Engineer: The target is an EthD family reductase from Pseudomonadota.

Target sequence: MRMKGKTEMIKTTLLYPNHDGARFDFDYYENSHLPMVLARLGSAIKHIGIDRGVAGGAPNASSPFVVLAHMQFESVEEFQRAMAPHLEHIMQDVPNFTDIVPVPMISTSILEA

Starting nanobody, numbered sequentially along the chain: EVQLVESGGGVVQPGGSLRLSCAASGFSFMLYNLYWYRQAAGIERELIASINVNGSTNYVDSVKGRFTISRDNSENTMYLQMNSLRAEDTGLYYCTADFLFSPFFSSDGEFQYWGQGTLVTVSS

The predicted pose of the binder on its target:
């Protein structure tokens, strides 16, 4: 029996950089945007974690990011498939809560304890 | 409905100036890299200027120092200021918008939009 190559679980992260004058409407994000995304992507999202930045590493530094938005999917292929029919609607909603251009990345876990 | 509409084209003498506009409706420019192309009669379209989401610009050598691309996300509009116009600048000018994260979220370019063009004629 030949096992097909394992598709690793992946995490997508959108990092929203902090800068002077950045606008981020947490009420809209939490009460309108995120519920819409969760409803559209449904069971494709295996885990979601949304973090609000508190502080940076240097003395008195503000957080380098306003928000970190993490989602977990079974694979990059599954993520892209689930997003495809909803991408335009989700992206069109971004200006309703922020003027920050997010930085996207994909990662896999090295350690989960 | 998503649309890009160019305006500001016209007839101008050599050495003159024009300012082109590209206005978006149905989507925000915020997450899009933006481009101006031009097409002279009988020639393929040529990319002439680009501006990315963070404001970085690039130009082909033939327009450097004469053309300036800019964007105003609050007005959902991109501009091309064309100075010191020459006869070879005559052509149909198109704007385009490419979704910044297309490779991350999708395997194709289905989130690219084009305008219908505005005509620039430089003649004496």
């Amino acid at each position: 029996m030949r096992m097909k190559g394992k598709t690793e679980m992946i995490k997508t992260t959108l990092l929203y950089p902090n800068h002077d004058g950045a606008r981020f409407d947490f009420d809209y994000y939490e009460n309108s945007h995120l519920p819409m995304v969760l409803a559209r992507l449904g069971s494709a999202i295996k885990h979601i974690g949304i973090d609000r930045g508190v502080a940076g590493g240097a003395p008195n530094a503000s957080s380098p990011f306003v928000v970190l938005a993490h989602m977990q999917f079974e694979s990059v292929e599954e993520f892209q498939r689930a997003m495809a029919p909803h991408l335009e609607h989700i992206m069109q909603d971004v200006p309703n809560f922020t003027d920050i251009v997010p930085v996207p990345m994909i990662s896999t876990s090295i350690l989960e304890a | 409905e998503v649309q890009l509409v160019e305006s500001g084209g016209g007839v101008v003498q050599p050495g003159g100036s024009l300012r082109l506009s590209c206005a978006a409706s149905g989507f925000s420019f915020m997450l899009y890299n933006l481009y101006w192309y031009r097409q002279a009669a009988g020639i393929e379209r040529e990319l002439i200027a680009s501006i990315n989401v963070n404001g970085s610009t690039n130009y082909v050598d033939s327009v450097k120092g004469r053309f300036t691309i800019s964007r105003d996300n609050s007005e959902n509009t991109m501009y091309l200021q064309m100075n010191s116009l020459r006869a070879e600048d005559t052509g149909l000018y198109y704007c385009t918008a490419d979704f910044l994260f297309s490779p991350f979220f999708s395997s194709d370019g289905e989130f690219q939009y084009w305008g219908q063009g505005t005509l620039v004629t430089v003649s004496s």

Analyst: All structures and binding effects here are computed estimates, untested by experiment.

Engineer: What happens when the binder gets tyrosine in place of Ser28, threonine in place of Leu31 and tyrosine in place of Phe101?

Analyst: Predicted binding is reduced. Tyr28 gains packing on target Met91, Val94 and Pro95, and Tyr101 hydrogen bonds to the backbone of target Pro102. However, position 31 loses target Met91, and binder Met30 loses target Val94, Pro95 and Thr98, which may outweigh those gains.

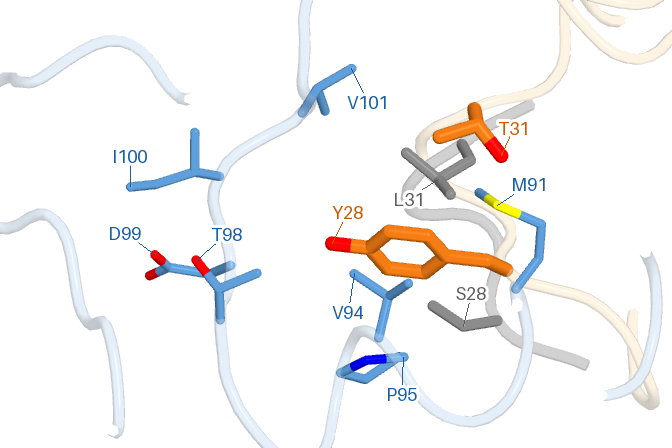
Tyrosine in place of Ser28 and threonine in place of Leu31, with old side chains gray, new ones orange and target residues, including Met91 and Pro95, blue. Only one of the repeated predictions is pictured each time, with dashes for its possible hydrogen bonds; the description keeps to bonds found in a majority of the models.

Engineer: And histidine in place of Met30, methionine in place of Val53 and asparagine in place of Phe104?

Analyst: This variant is predicted to destabilize the complex severely, and has no reliable pose. In the running best, Met30 covers target Val94, Pro95 and Thr98 through Ile100, while Phe104 lies against target Thr12, Phe79 and Pro104 through Ile106. More polar replacements may suit these largely nonpolar patches poorly.

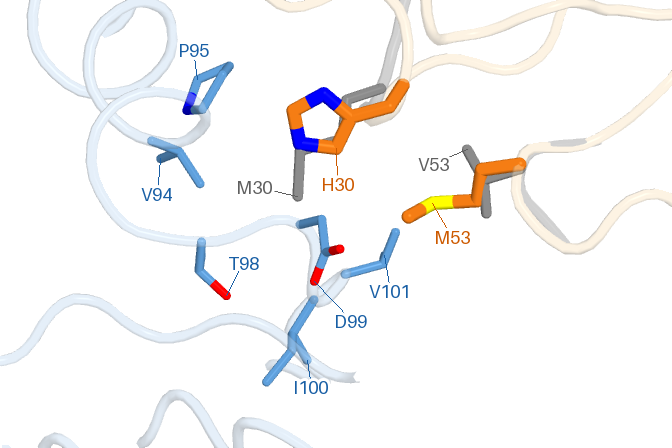
Histidine in place of Met30 and methionine in place of Val53, overlaid on the earlier pose near target Val94 and Val101.

Engineer: How about tyrosine in place of Met30, tryptophan in place of Phe101 and threonine in place of Ser106?

Analyst: Together they are predicted to diminish binding. Tyr30 hydrogen bonds to the backbone of target Ile100 but gives up methionine's packing along Thr98 through Ile100, a possible cause. Trp101 keeps the old contacts, and Thr106 only grazes the target.

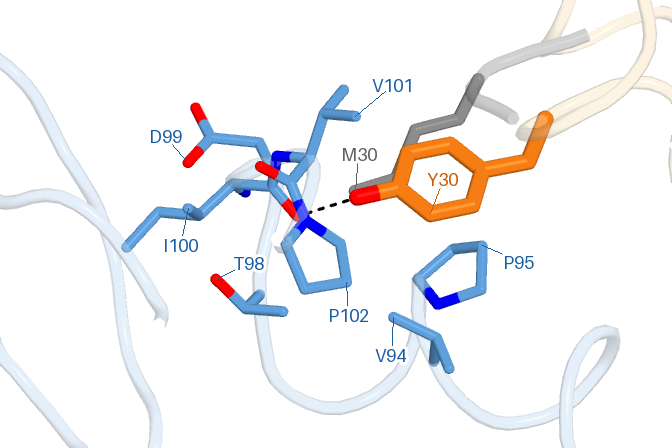
Tyrosine in place of Met30, beside target Val94, Pro95 and Ile100.

Engineer: What about phenylalanine in place of Leu31, glutamate in place of Phe104 and asparagine in place of Phe105?

Analyst: Predicted binding is sharply reduced, and the binder cannot be placed with confidence. Both original rings meet target Phe79, with Phe105 also covering target Met83 and Leu87. Burying a charge and an amide there would probably be costly, though Phe31 could contribute too.

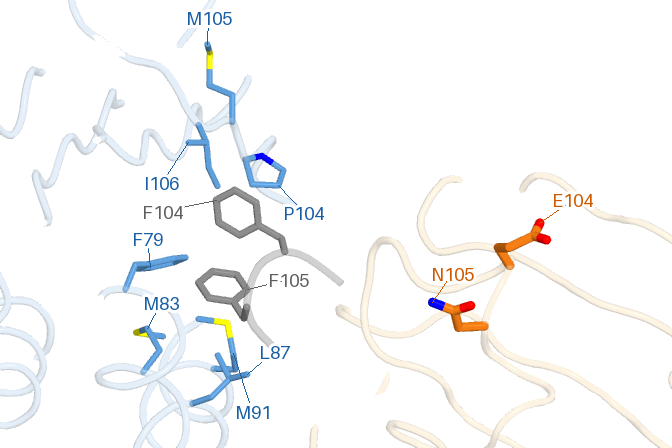
Glutamate in place of Phe104 and asparagine in place of Phe105, overlaid on the earlier pose near target Phe79 and Met83.

Engineer: What does valine in place of Phe101 do alone?

Analyst: Predicted binding is essentially unchanged. Valine keeps target Pro104 and trades Pro102 for Leu87. Other CDR3 residues gain contacts while binder Met30 loses some, so the shifts may cancel. The starting design remains the running best.

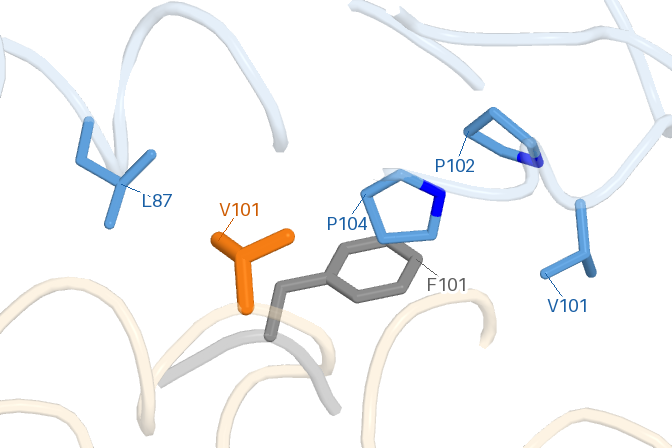
Valine in place of Phe101, near target Leu87, Pro102 and Pro104.

Engineer: And arginine in place of Met30, leucine in place of Phe101 and tyrosine in place of Phe105?

Analyst: The combination is predicted to destabilize the complex greatly, leaving no trustworthy pose. Charged arginine may fit badly where methionine lay against target Val94 and Ile100, but this variant cannot separate the swaps.

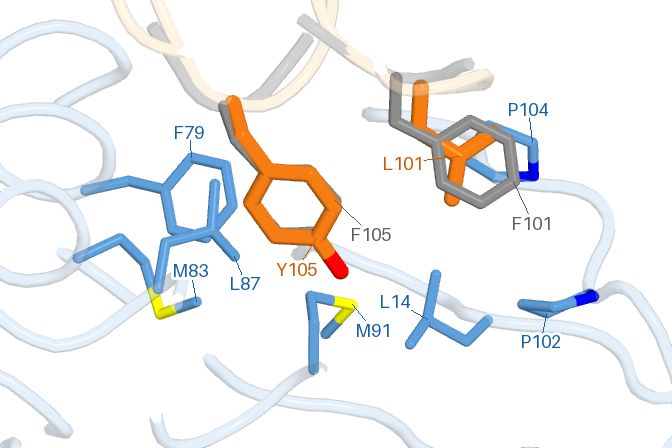
Tyrosine in place of Phe105 and leucine in place of Phe101, with target Phe79, Leu87 and Pro104.

Engineer: What about tyrosine in place of Phe105 by itself?

Analyst: That swap is predicted to boost binding, and it joins the running best. The ring keeps target Phe79, Met83 and Leu87 and adds Met91, while binder Ser107 gains a backbone hydrogen bond to target Gln80. Tyrosine seems to extend the reach while preserving aromatic packing. The previous loss therefore likely involves Arg30, Leu101 or both.

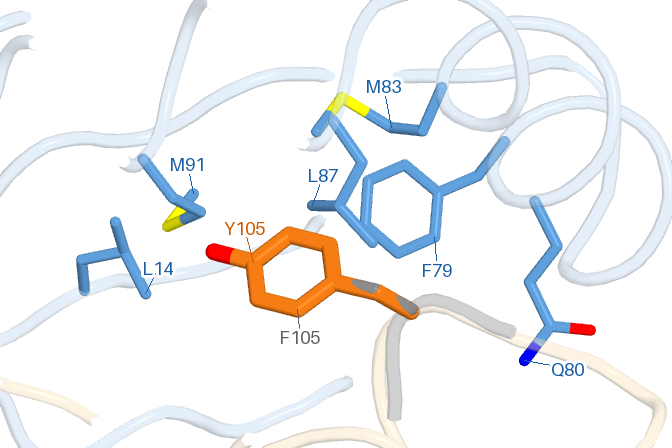
Tyrosine in place of Phe105, among target Phe79, Met83, Leu87 and Met91.

Engineer: From there, what about threonine in place of Phe27, isoleucine in place of Leu31 and lysine in place of Phe111?

Analyst: Predicted binding is reduced. Thr27 only brushes target Gln92, where phenylalanine rested, and Ile31 exchanges target Val94 and Val101 for Met91. Lys111 loses the old ring's contact with target Leu87. Thinner packing across these sites is a plausible explanation.

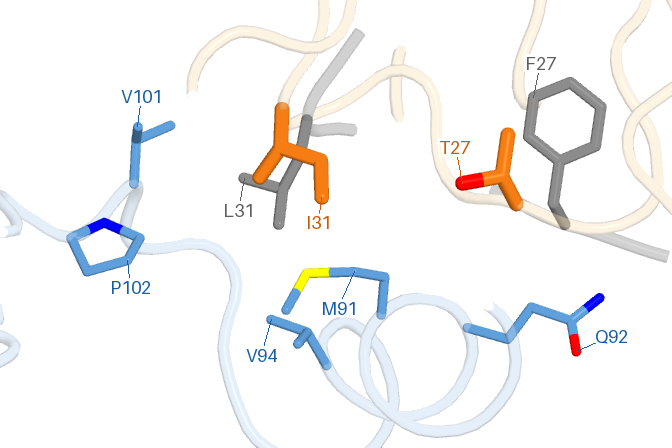
Isoleucine in place of Leu31 and threonine in place of Phe27, near target Met91, Gln92 and Val94.

Engineer: And leucine in place of Phe101, tryptophan in place of Tyr105 and aspartate in place of Ser107?

Analyst: These are predicted to diminish binding drastically, and no dependable pose emerges. Tryptophan may be too bulky for tyrosine's site by target Phe79 and Met83, and aspartate brings charge near target Gln80. Leu101 also appeared in an earlier large loss, so the cause stays unresolved.

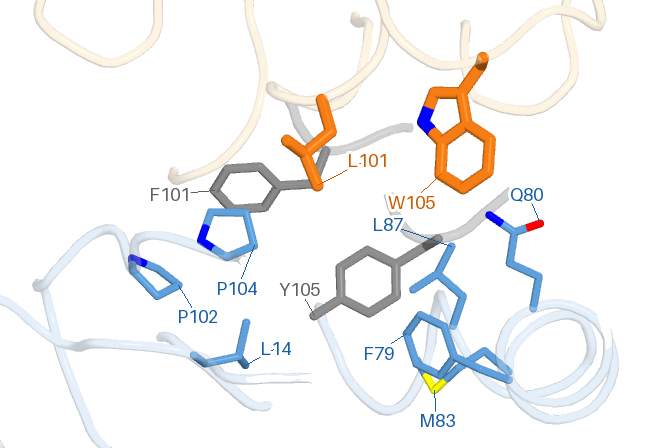
Tryptophan in place of Tyr105 and leucine in place of Phe101, overlaid on the earlier pose near target Phe79, Met83 and Pro104.

Engineer: What comes of tyrosine in place of Asn54, glycine in place of Ser106 and leucine in place of Phe111?

Analyst: This variant is predicted to stabilize the complex and becomes the running best. Tyr54 settles against target Val101, whereas asparagine had no lasting contact. Leu111 keeps target Leu87 and adds Glu88, and Gly106 skims target Gln80 as serine did. The added packing may outweigh the loss of binder Ser107's hydrogen bond, though no swap is isolated.

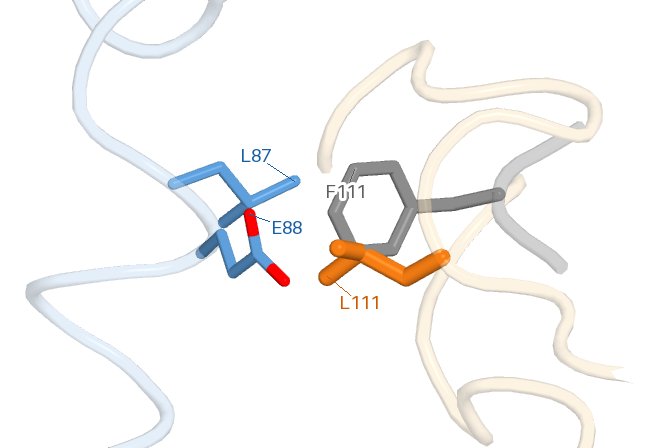
Leucine in place of Phe111, beside target Leu87 and Glu88.

Engineer: How about leucine in place of Gly26, isoleucine in place of Ser28 and phenylalanine in place of Met30?

Analyst: Predicted binding is greatly reduced, and the binder sits differently. Position 26 loses its backbone hydrogen bond to target Gln92, position 28 moves from target Pro95 to Ile106, and Phe30 lands on target Phe79, Gln80, Met83 and Ala84. The bulkier CDR1 may no longer fit its original site.

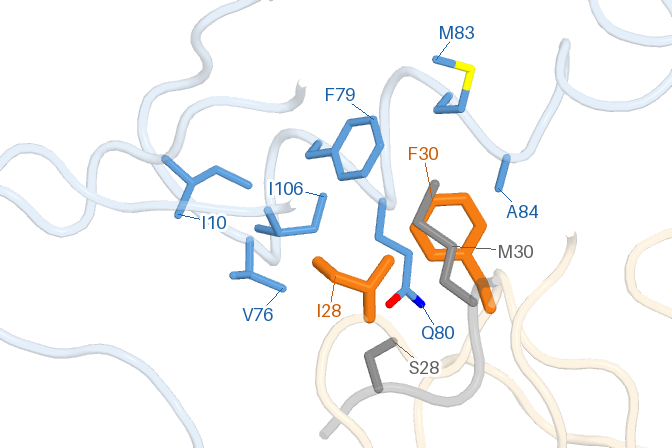
Phenylalanine in place of Met30 and isoleucine in place of Ser28, with the old binder overlaid on the new pose near target Phe79, Met83 and Ile106.

Engineer: What does histidine in place of Leu31 do?

Analyst: It is predicted to diminish binding. Histidine keeps target Val94 but trades Val101 for Met91, and binder Ser28 loses target Pro95. A flexible aliphatic side chain probably suits those valines better than a polar ring.

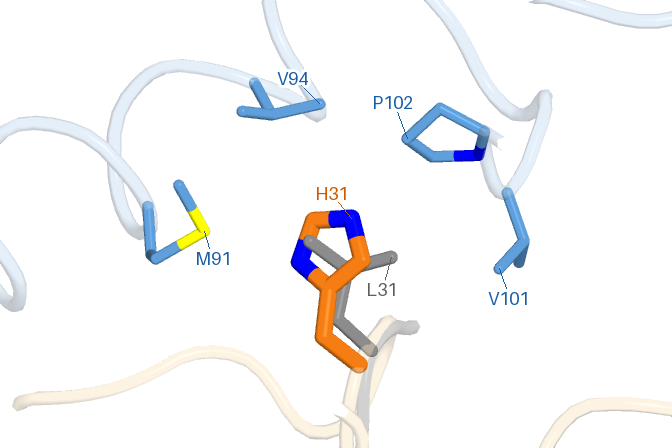
Histidine in place of Leu31, near target Met91, Val94 and Val101.

Engineer: And alanine in place of Val53, phenylalanine in place of Leu100 and leucine in place of Glu110?

Analyst: Predicted binding is about the same, so the running best stands. Ala53 retains only a light touch on target Val101, and neither Phe100 nor Leu110 makes steady contact. Perhaps in compensation, binder Met30 gains target Val101, binder Leu31 gains target Met91, and binder Tyr54 hydrogen bonds to target Pro102's backbone.

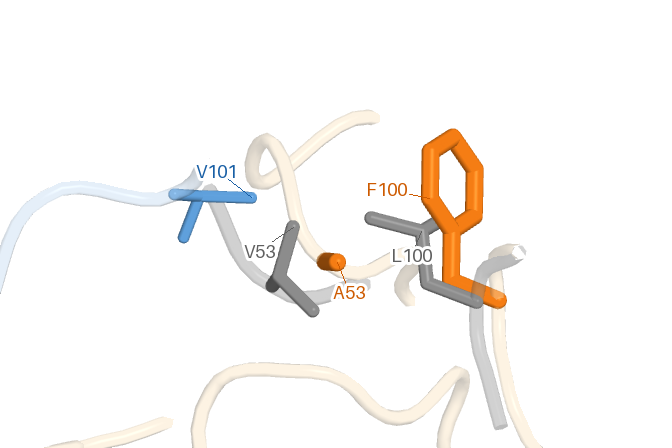
Alanine in place of Val53 and phenylalanine in place of Leu100, with target Val101.

Engineer: What if alanine in place of Val53 and phenylalanine in place of Leu100 come with valine in place of Ser107?

Analyst: Predicted binding is improved, and all three swaps enter the running best. The same gains at binder Met30, Leu31 and Tyr54 appear, and Val107 now rests on target Leu87, which serine hardly reached. That nonpolar contact is the likely difference, although this variant also keeps Glu110.

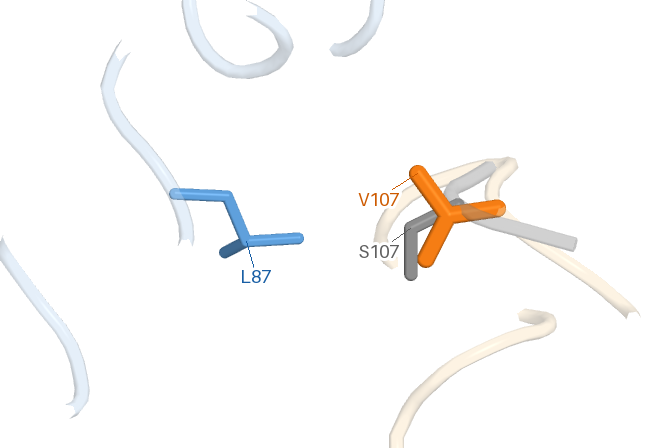
Valine in place of Ser107, beside target Leu87.

Engineer: How about serine in place of Gly26, histidine in place of Phe99 and tryptophan in place of Phe104?

Analyst: The set is predicted to destabilize the complex. Contacts at the swapped positions don't explain it: His99 and Trp104 keep the old partners, and position 26 still has none. Histidine's polarity against target Leu87 and Met91 may matter, as may binder Met30 losing target Val94 and binder Phe101 losing target Val101 and Pro102.

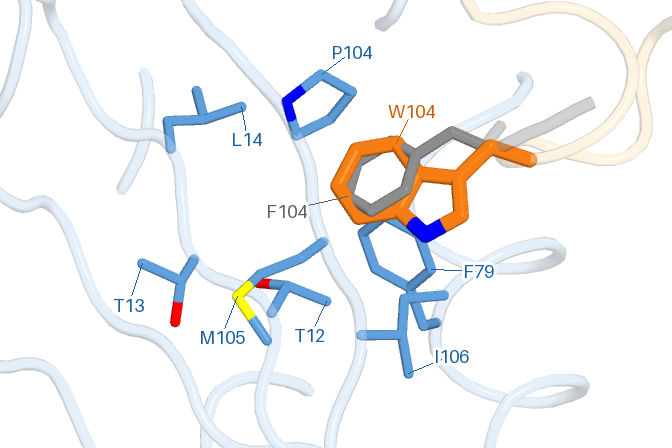
Tryptophan in place of Phe104, among target Thr12, Phe79, Pro104 and Ile106.

Engineer: And aspartate in place of Asn33?

Analyst: Predicted binding is effectively unchanged, and the swap is not kept. Neither side chain engages the target steadily, which may be why the charge is tolerated.

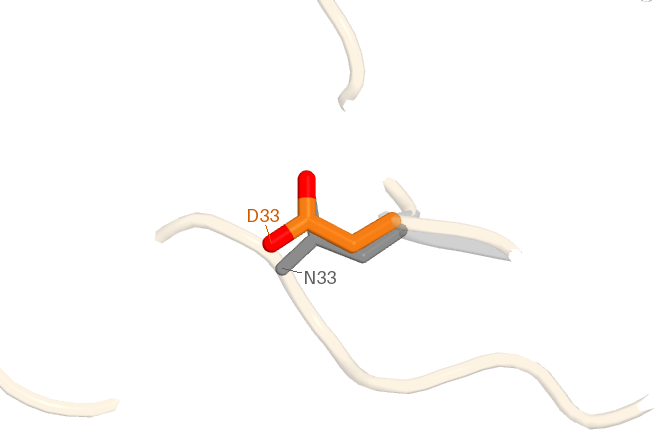
Aspartate in place of Asn33, with no target residue close enough to show.

Engineer: Which design is best overall?

Analyst: The one carrying Ala53, Tyr54, Phe100, Tyr105, Gly106, Val107 and Leu111. Its predicted binding is greatly improved over the start, with a confidently modelled interface.

Final sequence: EVQLVESGGGVVQPGGSLRLSCAASGFSFMLYNLYWYRQAAGIERELIASINAYGSTNYVDSVKGRFTISRDNSENTMYLQMNSLRAEDTGLYYCTADFFFSPFYGVDGELQYWGQGTLVTVSS

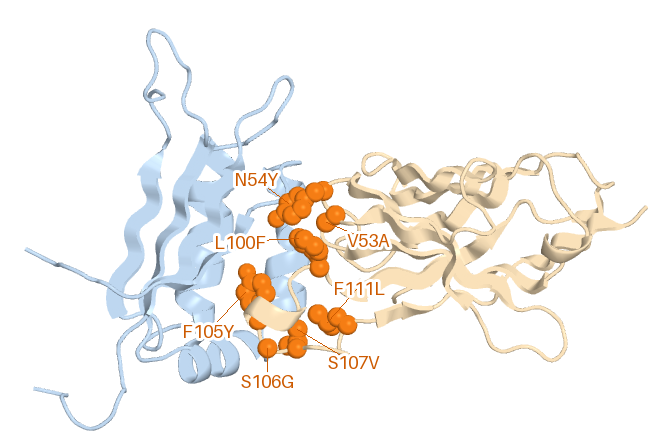
The final complex, with the target pale blue, the binder pale orange and side chains that differ from the start as orange spheres.

Engineer: What does this target want from a binder?

Analyst: The predictions favor broad nonpolar coverage. In CDR3, that means aromatic rings: Phe104 against target Phe79 and the Pro104 to Ile106 strand, Tyr105 against target Phe79, Met83, Leu87 and Met91, and Phe99 on target Leu87 and Met91. Aliphatic Val107 and Leu111 meet target Leu87 and Glu88 respectively, while position 101 tolerates valine as well as phenylalanine in the starting design.

In CDR1, they favor flexible, nonpolar Met30 and Leu31 around target Val94 and Val101. In CDR2, Tyr54 combines packing on target Val101 with a hydrogen bond to target Pro102's backbone. Further hydrogen bonds link binder Phe104's backbone to target Gln80 and binder Tyr113 to target Glu88.

They disfavor histidine at binder position 31. Less certainly, because those swaps come in groups, they also disfavor a bulkier CDR1 and replacing the packing residues at 30, 99, 104, 105 or 111 with charged or strongly polar ones.